# Designing a minibinder for Chitinophaga magnesium-dependent phosphatase-1

This site on magnesium-dependent phosphatase-1 from Chitinophaga posed a mixed chemical problem. Its loops presented tryptophan, methionine and isoleucine, which prefer to be buried, beside charged groups that need water or a polar partner. A 78-residue helical minibinder had to accommodate both. All structures and binding effects here were computed, not measured.

Target sequence: MEQVILLDIDGVMITAVSWRPVSLQGDEFYAFSPVAQQWLDWLMTQCNAHIILTSNHRSRYSNEAWLQLFRGRCPHVKSVQVMDDYLPPKKGMTRLQELNEWVRLHGDRHRYVIIDDDSSLLSLTEKARPRWVRTMPIMGLDQVAAEKALAVLQAH

Starting binder: MSEEEKLLKEIGEVLKEIKKEGIPEEYRISMEENLQAIMNDPELKTKVEKYKAMKEFLKEFLEAIREFKREKEREREQ

Backbone model:
């Protein structure tokens, strides 16, 4: 069964802190939190998961450009695709609606984890909610979140 | 009192407030990792900069914990 990480960027790979503004890297995208960068790369060494990018930024680049961007920060990332490739064309869906729909269409065929800070995900379906690793936006994807994500990928 | 000493005192005060909240072990682990990341951050070049960042992180962390507890209380009332 394929392993999938449904991955947000804001509040996960990029932290929401008042004491440090987010800088750009050489590819002109935002620098990831050093902690989140380390732990995503670690997670990629522990599993063969495909990244499905859920971020509001996902329309900015092609899948190949996203892959190169992620590999430049986290060399063990193997594949990245945008969420739009997995959903029927619909406008105005919330993050919650998109995730519930992805789970409805694809969830039974994958071992998956959702890594996201969005509090609306408290309302995920009963099937999906145990697969959500909620981050705090000020910390993002840290050691605790990455270890939980691996456990979710391995439990089923 | 030096600015460094004042900041360390303020950090200590916020840590006491966090201890009073009684946080789960996983949150303590996350807090410590992020404090270490601040201390090791090459963009923060002085102890004063690092201590200011630590203080602000801990204040934001404390508020995040309080909000998490308020969310759990609201869930029980539903």
């Amino acid at each position: 069964m394929e392993q999938v990480i449904l991955l947000d960027i804001d509040g996960v790979m990029i932290t929401a802190v008042s004491w440090r503004p987010v800088s750009l890297q050489g590819d002109e995208f935002y620098a990831f939190s050093p902690v989140a960068q380390q732990w995503l790369d670690w997670l990629m060494t522990q599993c063969n998961a495909h990244i499905i990018l859920t971020s509001n930024h996902r329309s900015r680049y092609s899948n190949e450009a996203w892959l190169q961007l992620f590999r430049g920060r986290c060399p063990h990332v193997k594949s990245v695709q945008v969420m739009d490739d997995y959903l029927p064309p619909k406008k105005g869906m919330t993050r919650l609606q998109e995730l519930n729909e992805w789970v409805r269409l694809h969830g039974d065929r994958h071992r998956y984890v959702i890594i996201d800070d969005d509090s609306s995900l408290l309302s995920l379906t009963e099937k999906a909610r145990p697969r959500w690793v909620r981050t705090m936006p000020i910390m993002g994807l840290d050691q605790v979140a990455a270890e939980k994500a691996l456990a979710v990928l391995q439990a089923h | 009192m030096s600015e460094e000493e004042k900041l360390l005192k303020e950090i200590g005060e916020v840590l006491k407030e966090i201890k009073k909240e009684g946080i789960p072990e996983e949150y303590r682990i996350s807090m410590e990792e992020n404090l270490q990341a601040i201390m090791n951050d090459p963009e923060l070049k002085t102890k004063v900069e690092k201590y200011k960042a630590m203080k602000e992180f801990l204040k934001e962390f404390l508020e995040a914990i309080r909000e998490f507890k308020r969310e759990k209380e609201r869930e029980r009332e539903q």

Binder helix 2 began against target Met139, Asp142 and Val144, and helix 3 against target Trp19, Ile138 and Met139. Each step mutated the best design so far and was compared with it. Mutated residues always belong to the binder, and the partners they touch to the target.

## Step 1: p.Ile29Glu, p.Ile38Leu, p.Glu43Asp

In helix 2, Ile29 rested on target Val144 and Ile38 on Trp19, while loop residue Glu43 grazed Arg20. With these mutations, the binder plausibly bound far worse. Leu38 and Asp43 kept similar contacts, but Glu29 had no steady partner, perhaps because a carboxylate covers valine poorly.

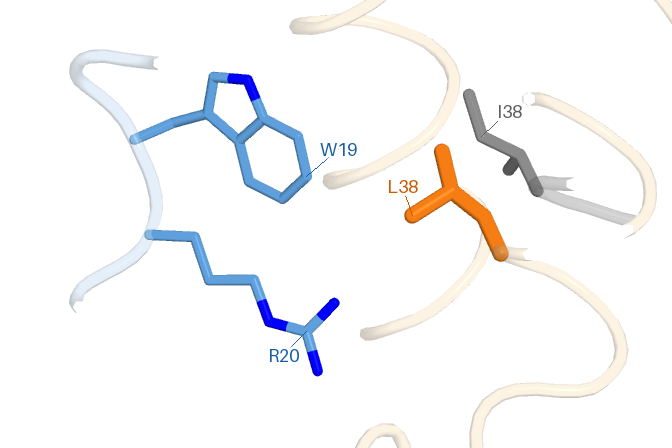
Binder p.Ile38Leu near target Trp19 and Arg20, with the old side chain gray, the new one orange and target residues blue. In every panel, a dashed line is a polar contact in that particular model; the discussion ignores those that don't recur across predictions.

## Step 2: p.Glu33Asp, p.Glu60Lys

Glu33 in helix 2 hydrogen-bonded to target Trp39 and the Gln143 backbone, despite lying near negatively charged Asp142. Glu60 in helix 3 hydrogen-bonded to Ser18 and touched Ile138. The predicted effect on binding was severely detrimental. No reliable complex emerged; aspartate may have fallen short, and lysine could not replace a hydrogen-bond acceptor.

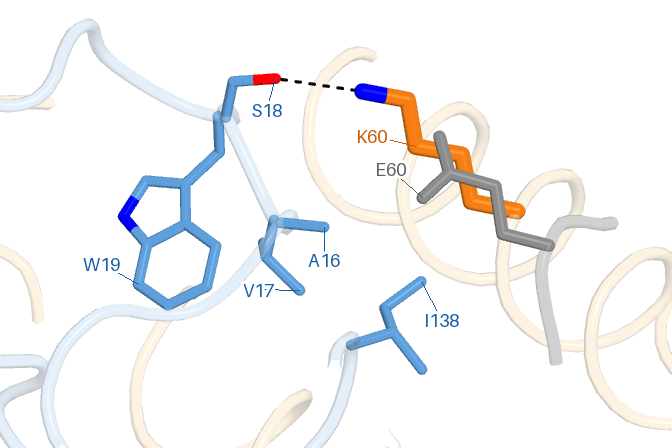
Binder p.Glu60Lys near target Ser18 and Ile138.

## Step 3: p.Asn34His, p.Asp41Glu

Asn34 in helix 2 lay against target Met139, and loop residue Asp41 formed a salt bridge with Arg20. The pair was a likely improvement, and became the best design so far. His34 contacted Val35, Met139 and Asp142, hydrogen-bonding to the last. Glu41 kept the bridge, and binder Leu44 gained contact with Trp19. A polar ring plausibly suited this mixed surface, although neither mutation was tested alone.

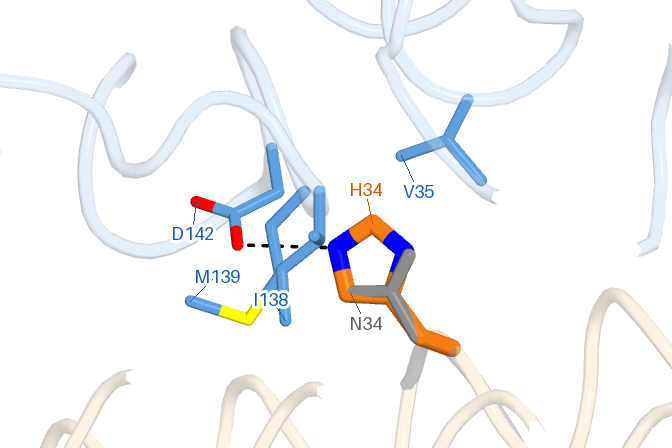
Binder p.Asn34His near target Val35, Met139 and Asp142.

## Step 4: p.Ile65Arg, p.Glu71Asn

In helix 3, Ile65 brushed target Met136, while Glu71 touched Leu122 and paired with Arg134. According to the model, these mutations greatly diminished binding. Neither new residue held a contact, and binder helix 2 lost its links to Met136, Val144 and Lys148. Removing the Arg134 bridge may have unsettled the wider interface.

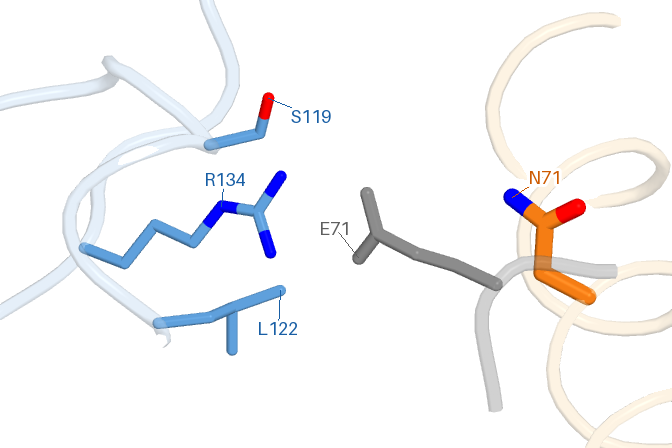
Binder p.Glu71Asn near target Leu122 and Arg134.

## Step 5: p.Leu44Arg, p.Glu75Asn

Loop residue Leu44 leaned on target Trp19, and Glu75 in helix 3 paired with Arg129. The resulting binder was expected to bind much more weakly. Its placement was uncertain, though giving up both a hydrophobic contact and a charge pair could explain the decline.

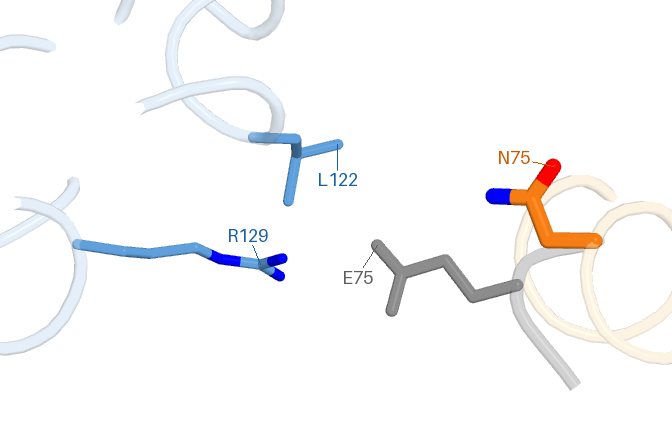
Binder p.Glu75Asn, overlaid on the earlier pose, near target Leu122 and Arg129.

## Step 6: p.Leu44His, p.Ala53Val

Leu44 and helix 3 residue Ala53 both touched target Trp19. The modelled effect on binding was strongly unfavorable. His44 lost that contact, while Val53 kept it and binder residues 56, 57 and 60 joined in. Extra bulk may have shifted the fit, since binder Glu33 and His34 also lost packing.

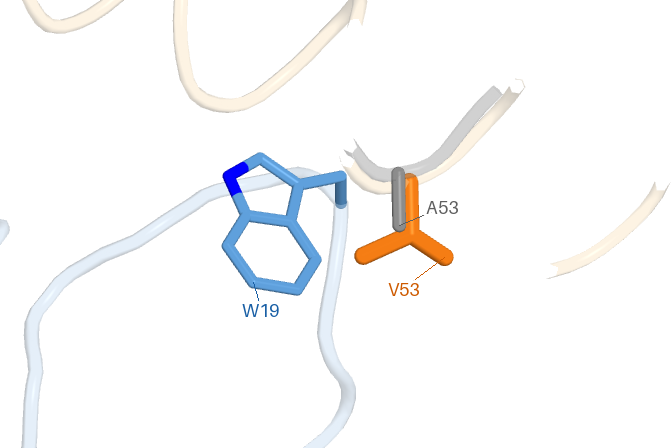
Binder p.Ala53Val beside target Trp19.

## Step 7: p.Glu33Leu, p.His34Asn

Glu33 supplied hydrogen bonds to target Trp39 and Gln143, and His34 one to Asp142. This pair was likely a major setback. Both replacements only skimmed the surface, and binder contacts with Val144 and Lys148 disappeared too. Leucine's side chain cannot hydrogen-bond, which probably contributed.

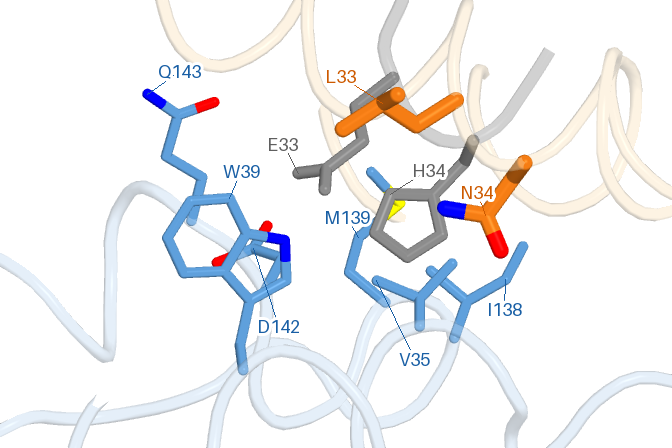
Binder p.Glu33Leu and p.His34Asn near target Trp39, Asp142 and Gln143.

## Step 8: p.Glu33His, p.Phe57Tyr

Glu33 linked target Trp39 and Gln143, while Phe57 in helix 3 covered Ile138 and Met139. The model suggested diminished binding. Tyr57 reached Val17 and Trp19 and hydrogen-bonded to the Ile138 backbone, but left Met139. His33 merely rested on Gln143, and binder His34 let go of Asp142. The lost hydrogen bonds apparently outweighed the gains.

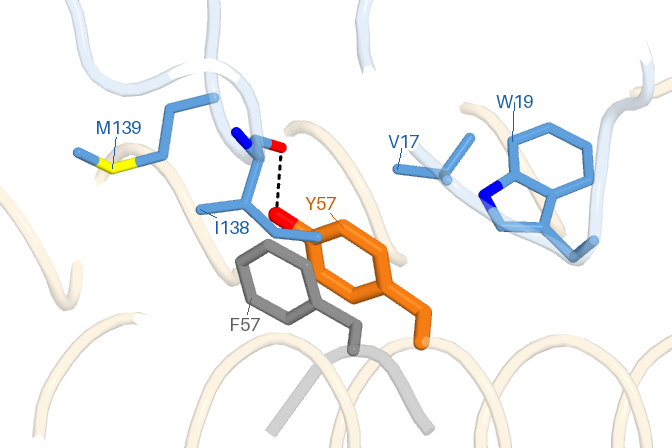
Binder p.Phe57Tyr near target Val17, Trp19, Ile138 and Met139.

## Step 9: p.Ala37Ser, p.Ala53Met

Ala37 in helix 2 grazed target Val35, and Ala53 sat against Trp19. With both replaced, the binder plausibly bound far worse. Ser37 stayed marginal and Met53 still touched Trp19, but binder Ile29 left Val144 and His34 lost its Asp142 hydrogen bond. As with valine, position 53 may have lacked room.

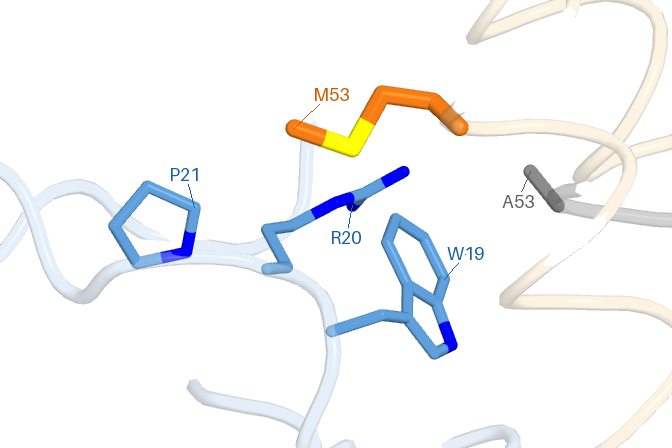
Binder p.Ala53Met near target Trp19, Arg20 and Pro21.

## Step 10: p.Ser30Leu, p.His34Val, p.Glu71Gln

Ser30 in helix 2 and His34 each touched target Met139 and hydrogen-bonded to Asp142; Glu71 paired with Arg134. The computed effect on binding was very harmful. No dependable pose was found, perhaps because Asp142 now faced two hydrocarbon side chains and Arg134 a neutral one.

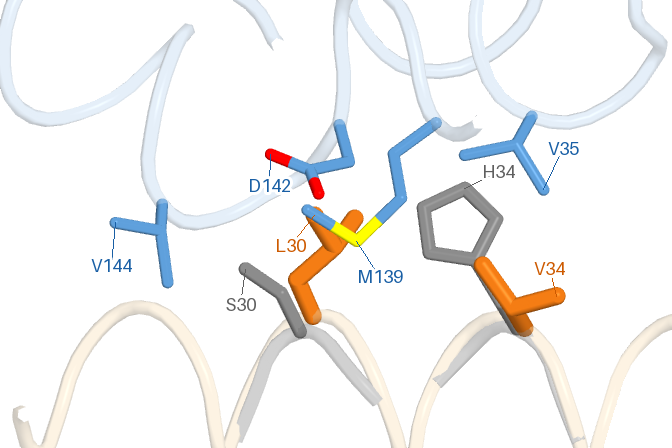
Binder p.Ser30Leu and p.His34Val, overlaid on the earlier pose, near target Met139 and Asp142.

## Step 11: p.Glu33Asn, p.Leu44Asn, p.Phe57Tyr

Glu33 engaged target Trp39 and Gln143, Leu44 touched Trp19, and Phe57 covered Ile138 and Met139. The combination was a probable setback. Tyr57 again bonded to the Ile138 backbone, but Asn33 only brushed Val35 and Asn44 found no stable partner. With those losses alongside it, tyrosine's own value remained unclear.

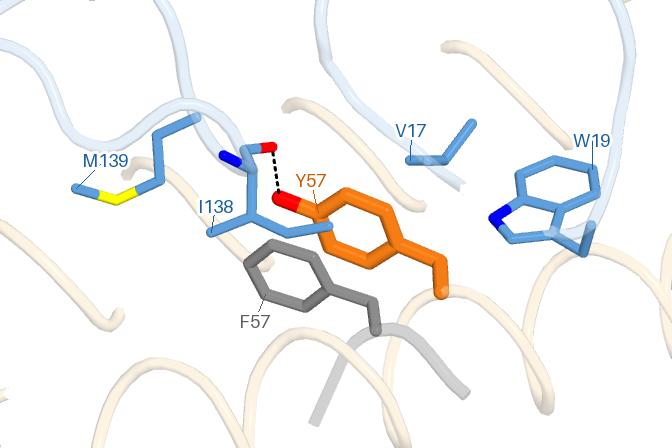
Binder p.Phe57Tyr near target Ile138 and Met139.

## Step 12: p.Ile29Arg, p.Glu33Tyr, p.Glu41Asp

Ile29 touched target Val144, Glu33 bonded to Trp39 and Gln143, and Glu41 paired with Arg20. By the model's account, binding fell sharply. Arg29 kept Val144 and added a salt bridge to Glu147, and Asp41 retained Arg20. Tyr33 bonded to Trp39 and touched Val35 but lost Gln143, a possible cause in an otherwise well-connected interface.

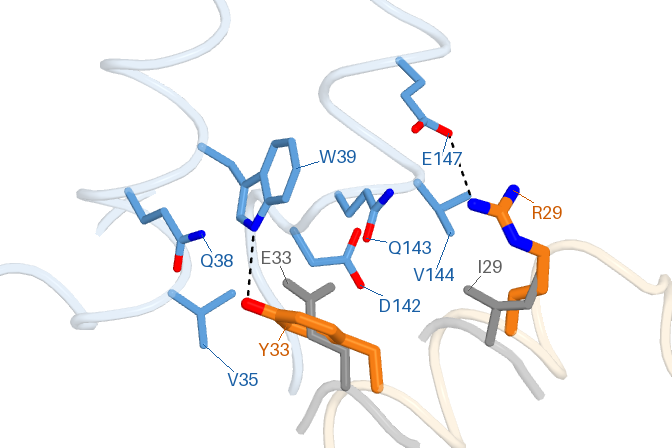
Binder p.Glu33Tyr and p.Ile29Arg near target Trp39, Gln143, Val144 and Glu147.

## Step 13: p.Met31Phe, p.Leu44Gln

Met31 in helix 2 made glancing contact with target Met139, and Leu44 lay on Trp19. This variant was predicted to bind much worse. It could not be placed reliably. Position 44 had again become more polar, although the rigid Phe31 ring could also have interfered.

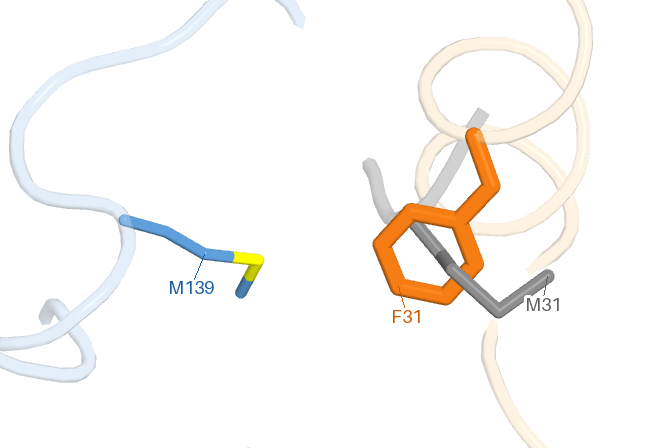
Binder p.Met31Phe, overlaid on the earlier pose, beside target Met139.

## Step 14: p.Glu41Lys, p.Glu56Leu

Glu41 paired with target Arg20, while Glu56 in helix 3 just reached Ser18. The expected effect on binding was highly detrimental. No convincing pose resulted; replacing attraction to Arg20 with repulsion was the simplest explanation.

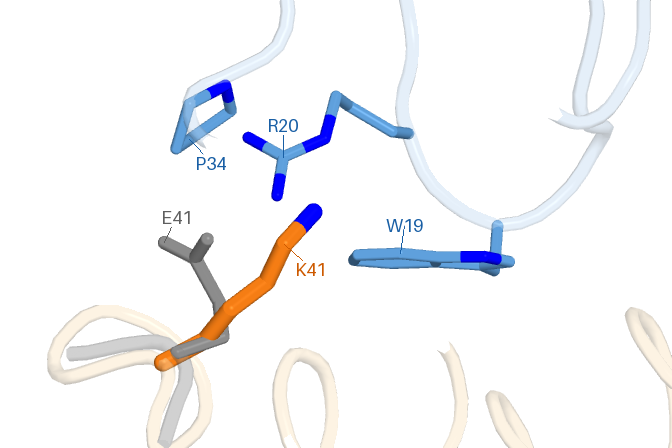
Binder p.Glu41Lys near target Trp19 and Arg20.

## Step 15: p.Lys16Ala, p.Ser30Arg

Lys16 in helix 1 had no steady partner, whereas Ser30 touched target Met139 and bonded to Asp142. These mutations were likely a large setback. Ala16 stayed off the interface. Arg30 touched Met139 and Val144 and formed a salt bridge with Asp142, but approached positively charged Lys148. Repulsion or crowding may have outweighed the bridge.

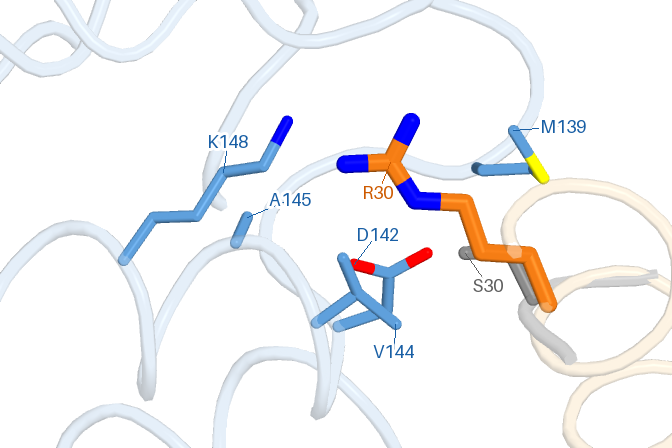
Binder p.Ser30Arg near target Met139, Asp142, Val144 and Lys148.

## Step 16: p.Ile29Arg, p.Ala64Met

Ile29 rested on target Val144, and Ala64 in helix 3 scarcely reached Met136 and Ile138. The model indicated enhanced binding, making this the best design so far. Arg29 again combined Val144 packing with a Glu147 bridge, this time with binder Glu33 and Glu41 intact. Met64 contacted Met136, Ile138 and Met139, plausibly filling a hydrophobic gap, and binder Phe68 gained Met136. The mutations' separate contributions were unresolved.

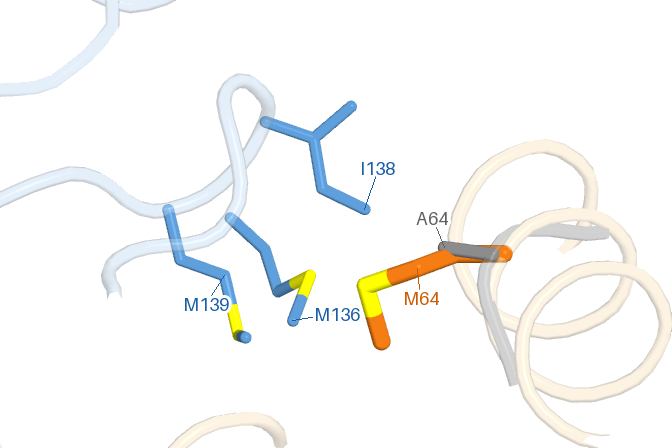
Binder p.Ala64Met near target Met136, Ile138 and Met139.

## Step 17: p.His34Met, p.Glu71Tyr

His34 spanned target Val35, Met139 and Asp142, and Glu71 contacted Leu122 and Arg134. With these mutations, the binder plausibly bound far worse. Met34 retained only Met139, and Tyr71 merely grazed Leu122. Hydrophobic bulk seemed a poor substitute for the hydrogen bond and salt bridge.

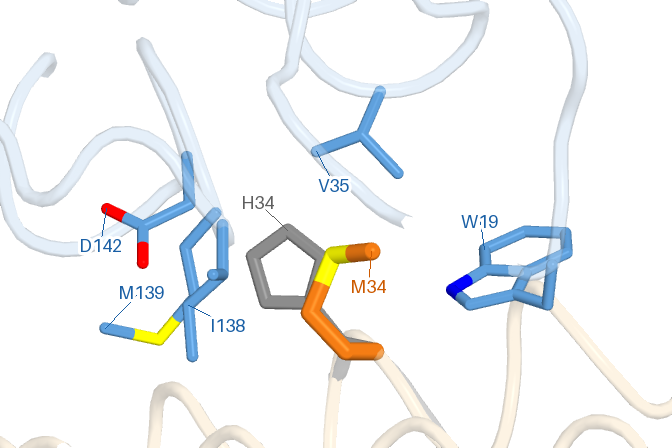
Binder p.His34Met near target Val35, Met139 and Asp142.

## Step 18: p.Glu26Asp, p.Glu56Ser, p.Phe68Leu

Glu26 in helix 2 paired with target Lys148; in helix 3, Glu56 brushed Ser18 and Phe68 touched Met136. The predicted effect on binding was favorable, and all three mutations were kept. Asp26 preserved the bridge and also touched Val144, Ser56 remained peripheral, and Leu68 kept Met136. Binder Tyr27 gained Met139. Smaller side chains may have allowed a snugger fit, but the contacts singled out no cause.

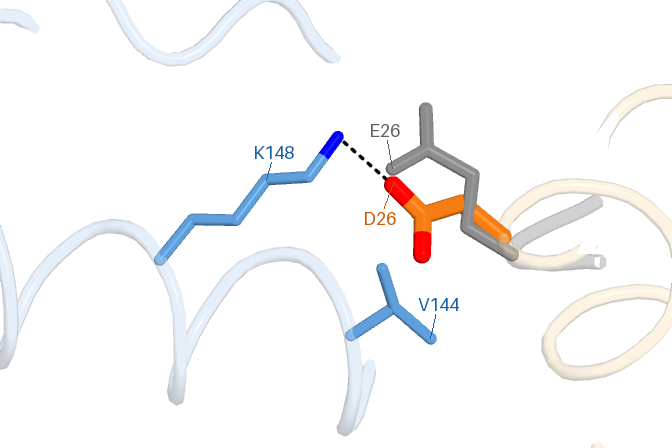
Binder p.Glu26Asp near target Val144 and Lys148.

## Step 19: p.Glu33Lys, p.Ile38Leu, p.Ser56Lys

Glu33 bonded to target Trp39 and Gln143, Ile38 touched Trp19, and Ser56 skimmed Ser18 and Trp19. The trio was likely a severe setback. Leu38 kept Trp19 and Lys56 stayed marginal, but Lys33 lost both hydrogen bonds, and binder Glu60 lost its bond to the Ser18 backbone. Accepting hydrogen bonds at position 33 probably mattered more than relieving repulsion with Asp142.

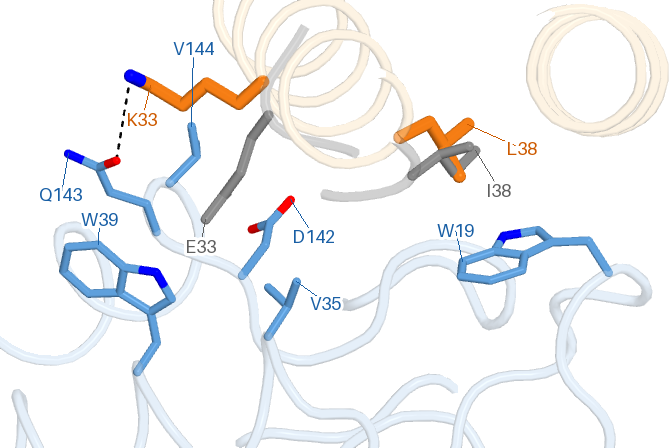
Binder p.Glu33Lys and p.Ile38Leu near target Trp19, Trp39 and Gln143.

## The final design

The best design overall came from step 18 and carried p.Glu26Asp, p.Ile29Arg, p.Asn34His, p.Asp41Glu, p.Glu56Ser, p.Ala64Met and p.Phe68Leu. It was predicted to bind far better than the start, with a confidently modelled interface.

Final binder: MSEEEKLLKEIGEVLKEIKKEGIPEDYRRSMEEHLQAIMNEPELKTKVEKYKAMKSFLKEFLEMIRELKREKEREREQ

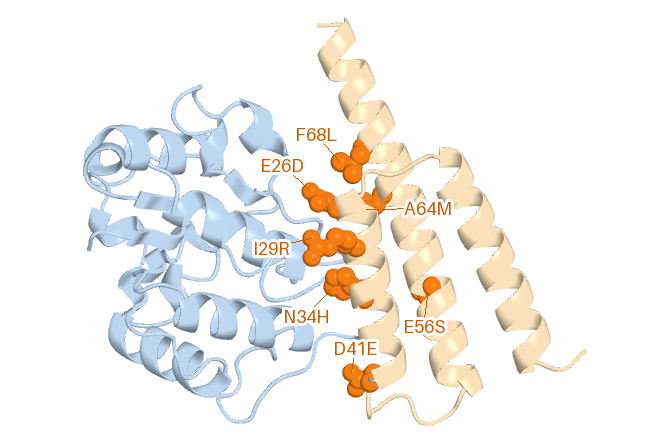
The final complex, with the target pale blue, the binder pale orange and side chains that differ from the start as orange spheres.

## What this target wants

The predictions favored hydrophobic cover for target Met136, Ile138 and Met139, supplied by binder Tyr27, Phe57, Phe61, Met64 and Leu68. Around target Trp19, they favored Ile38, Leu44 and a small Ala53.

The preferred polar contacts were specific: binder Ser30 and His34 to target Asp142, Glu33 to Trp39 and Gln143, and Glu60 to Ser18. Binder acids at 26, 41 and 71 matched target Lys148, Arg20 and Arg134, while Arg29 covered Val144 and reached Glu147.

Because mutations came in groups, the warnings were inferences too. The predictions argued against replacing binder Glu33 or His34, enlarging positions 30 or 53, making 44 polar, or removing the negative charge at 41, 60 or 71. Added contacts rarely made up for lost hydrogen bonds and salt bridges.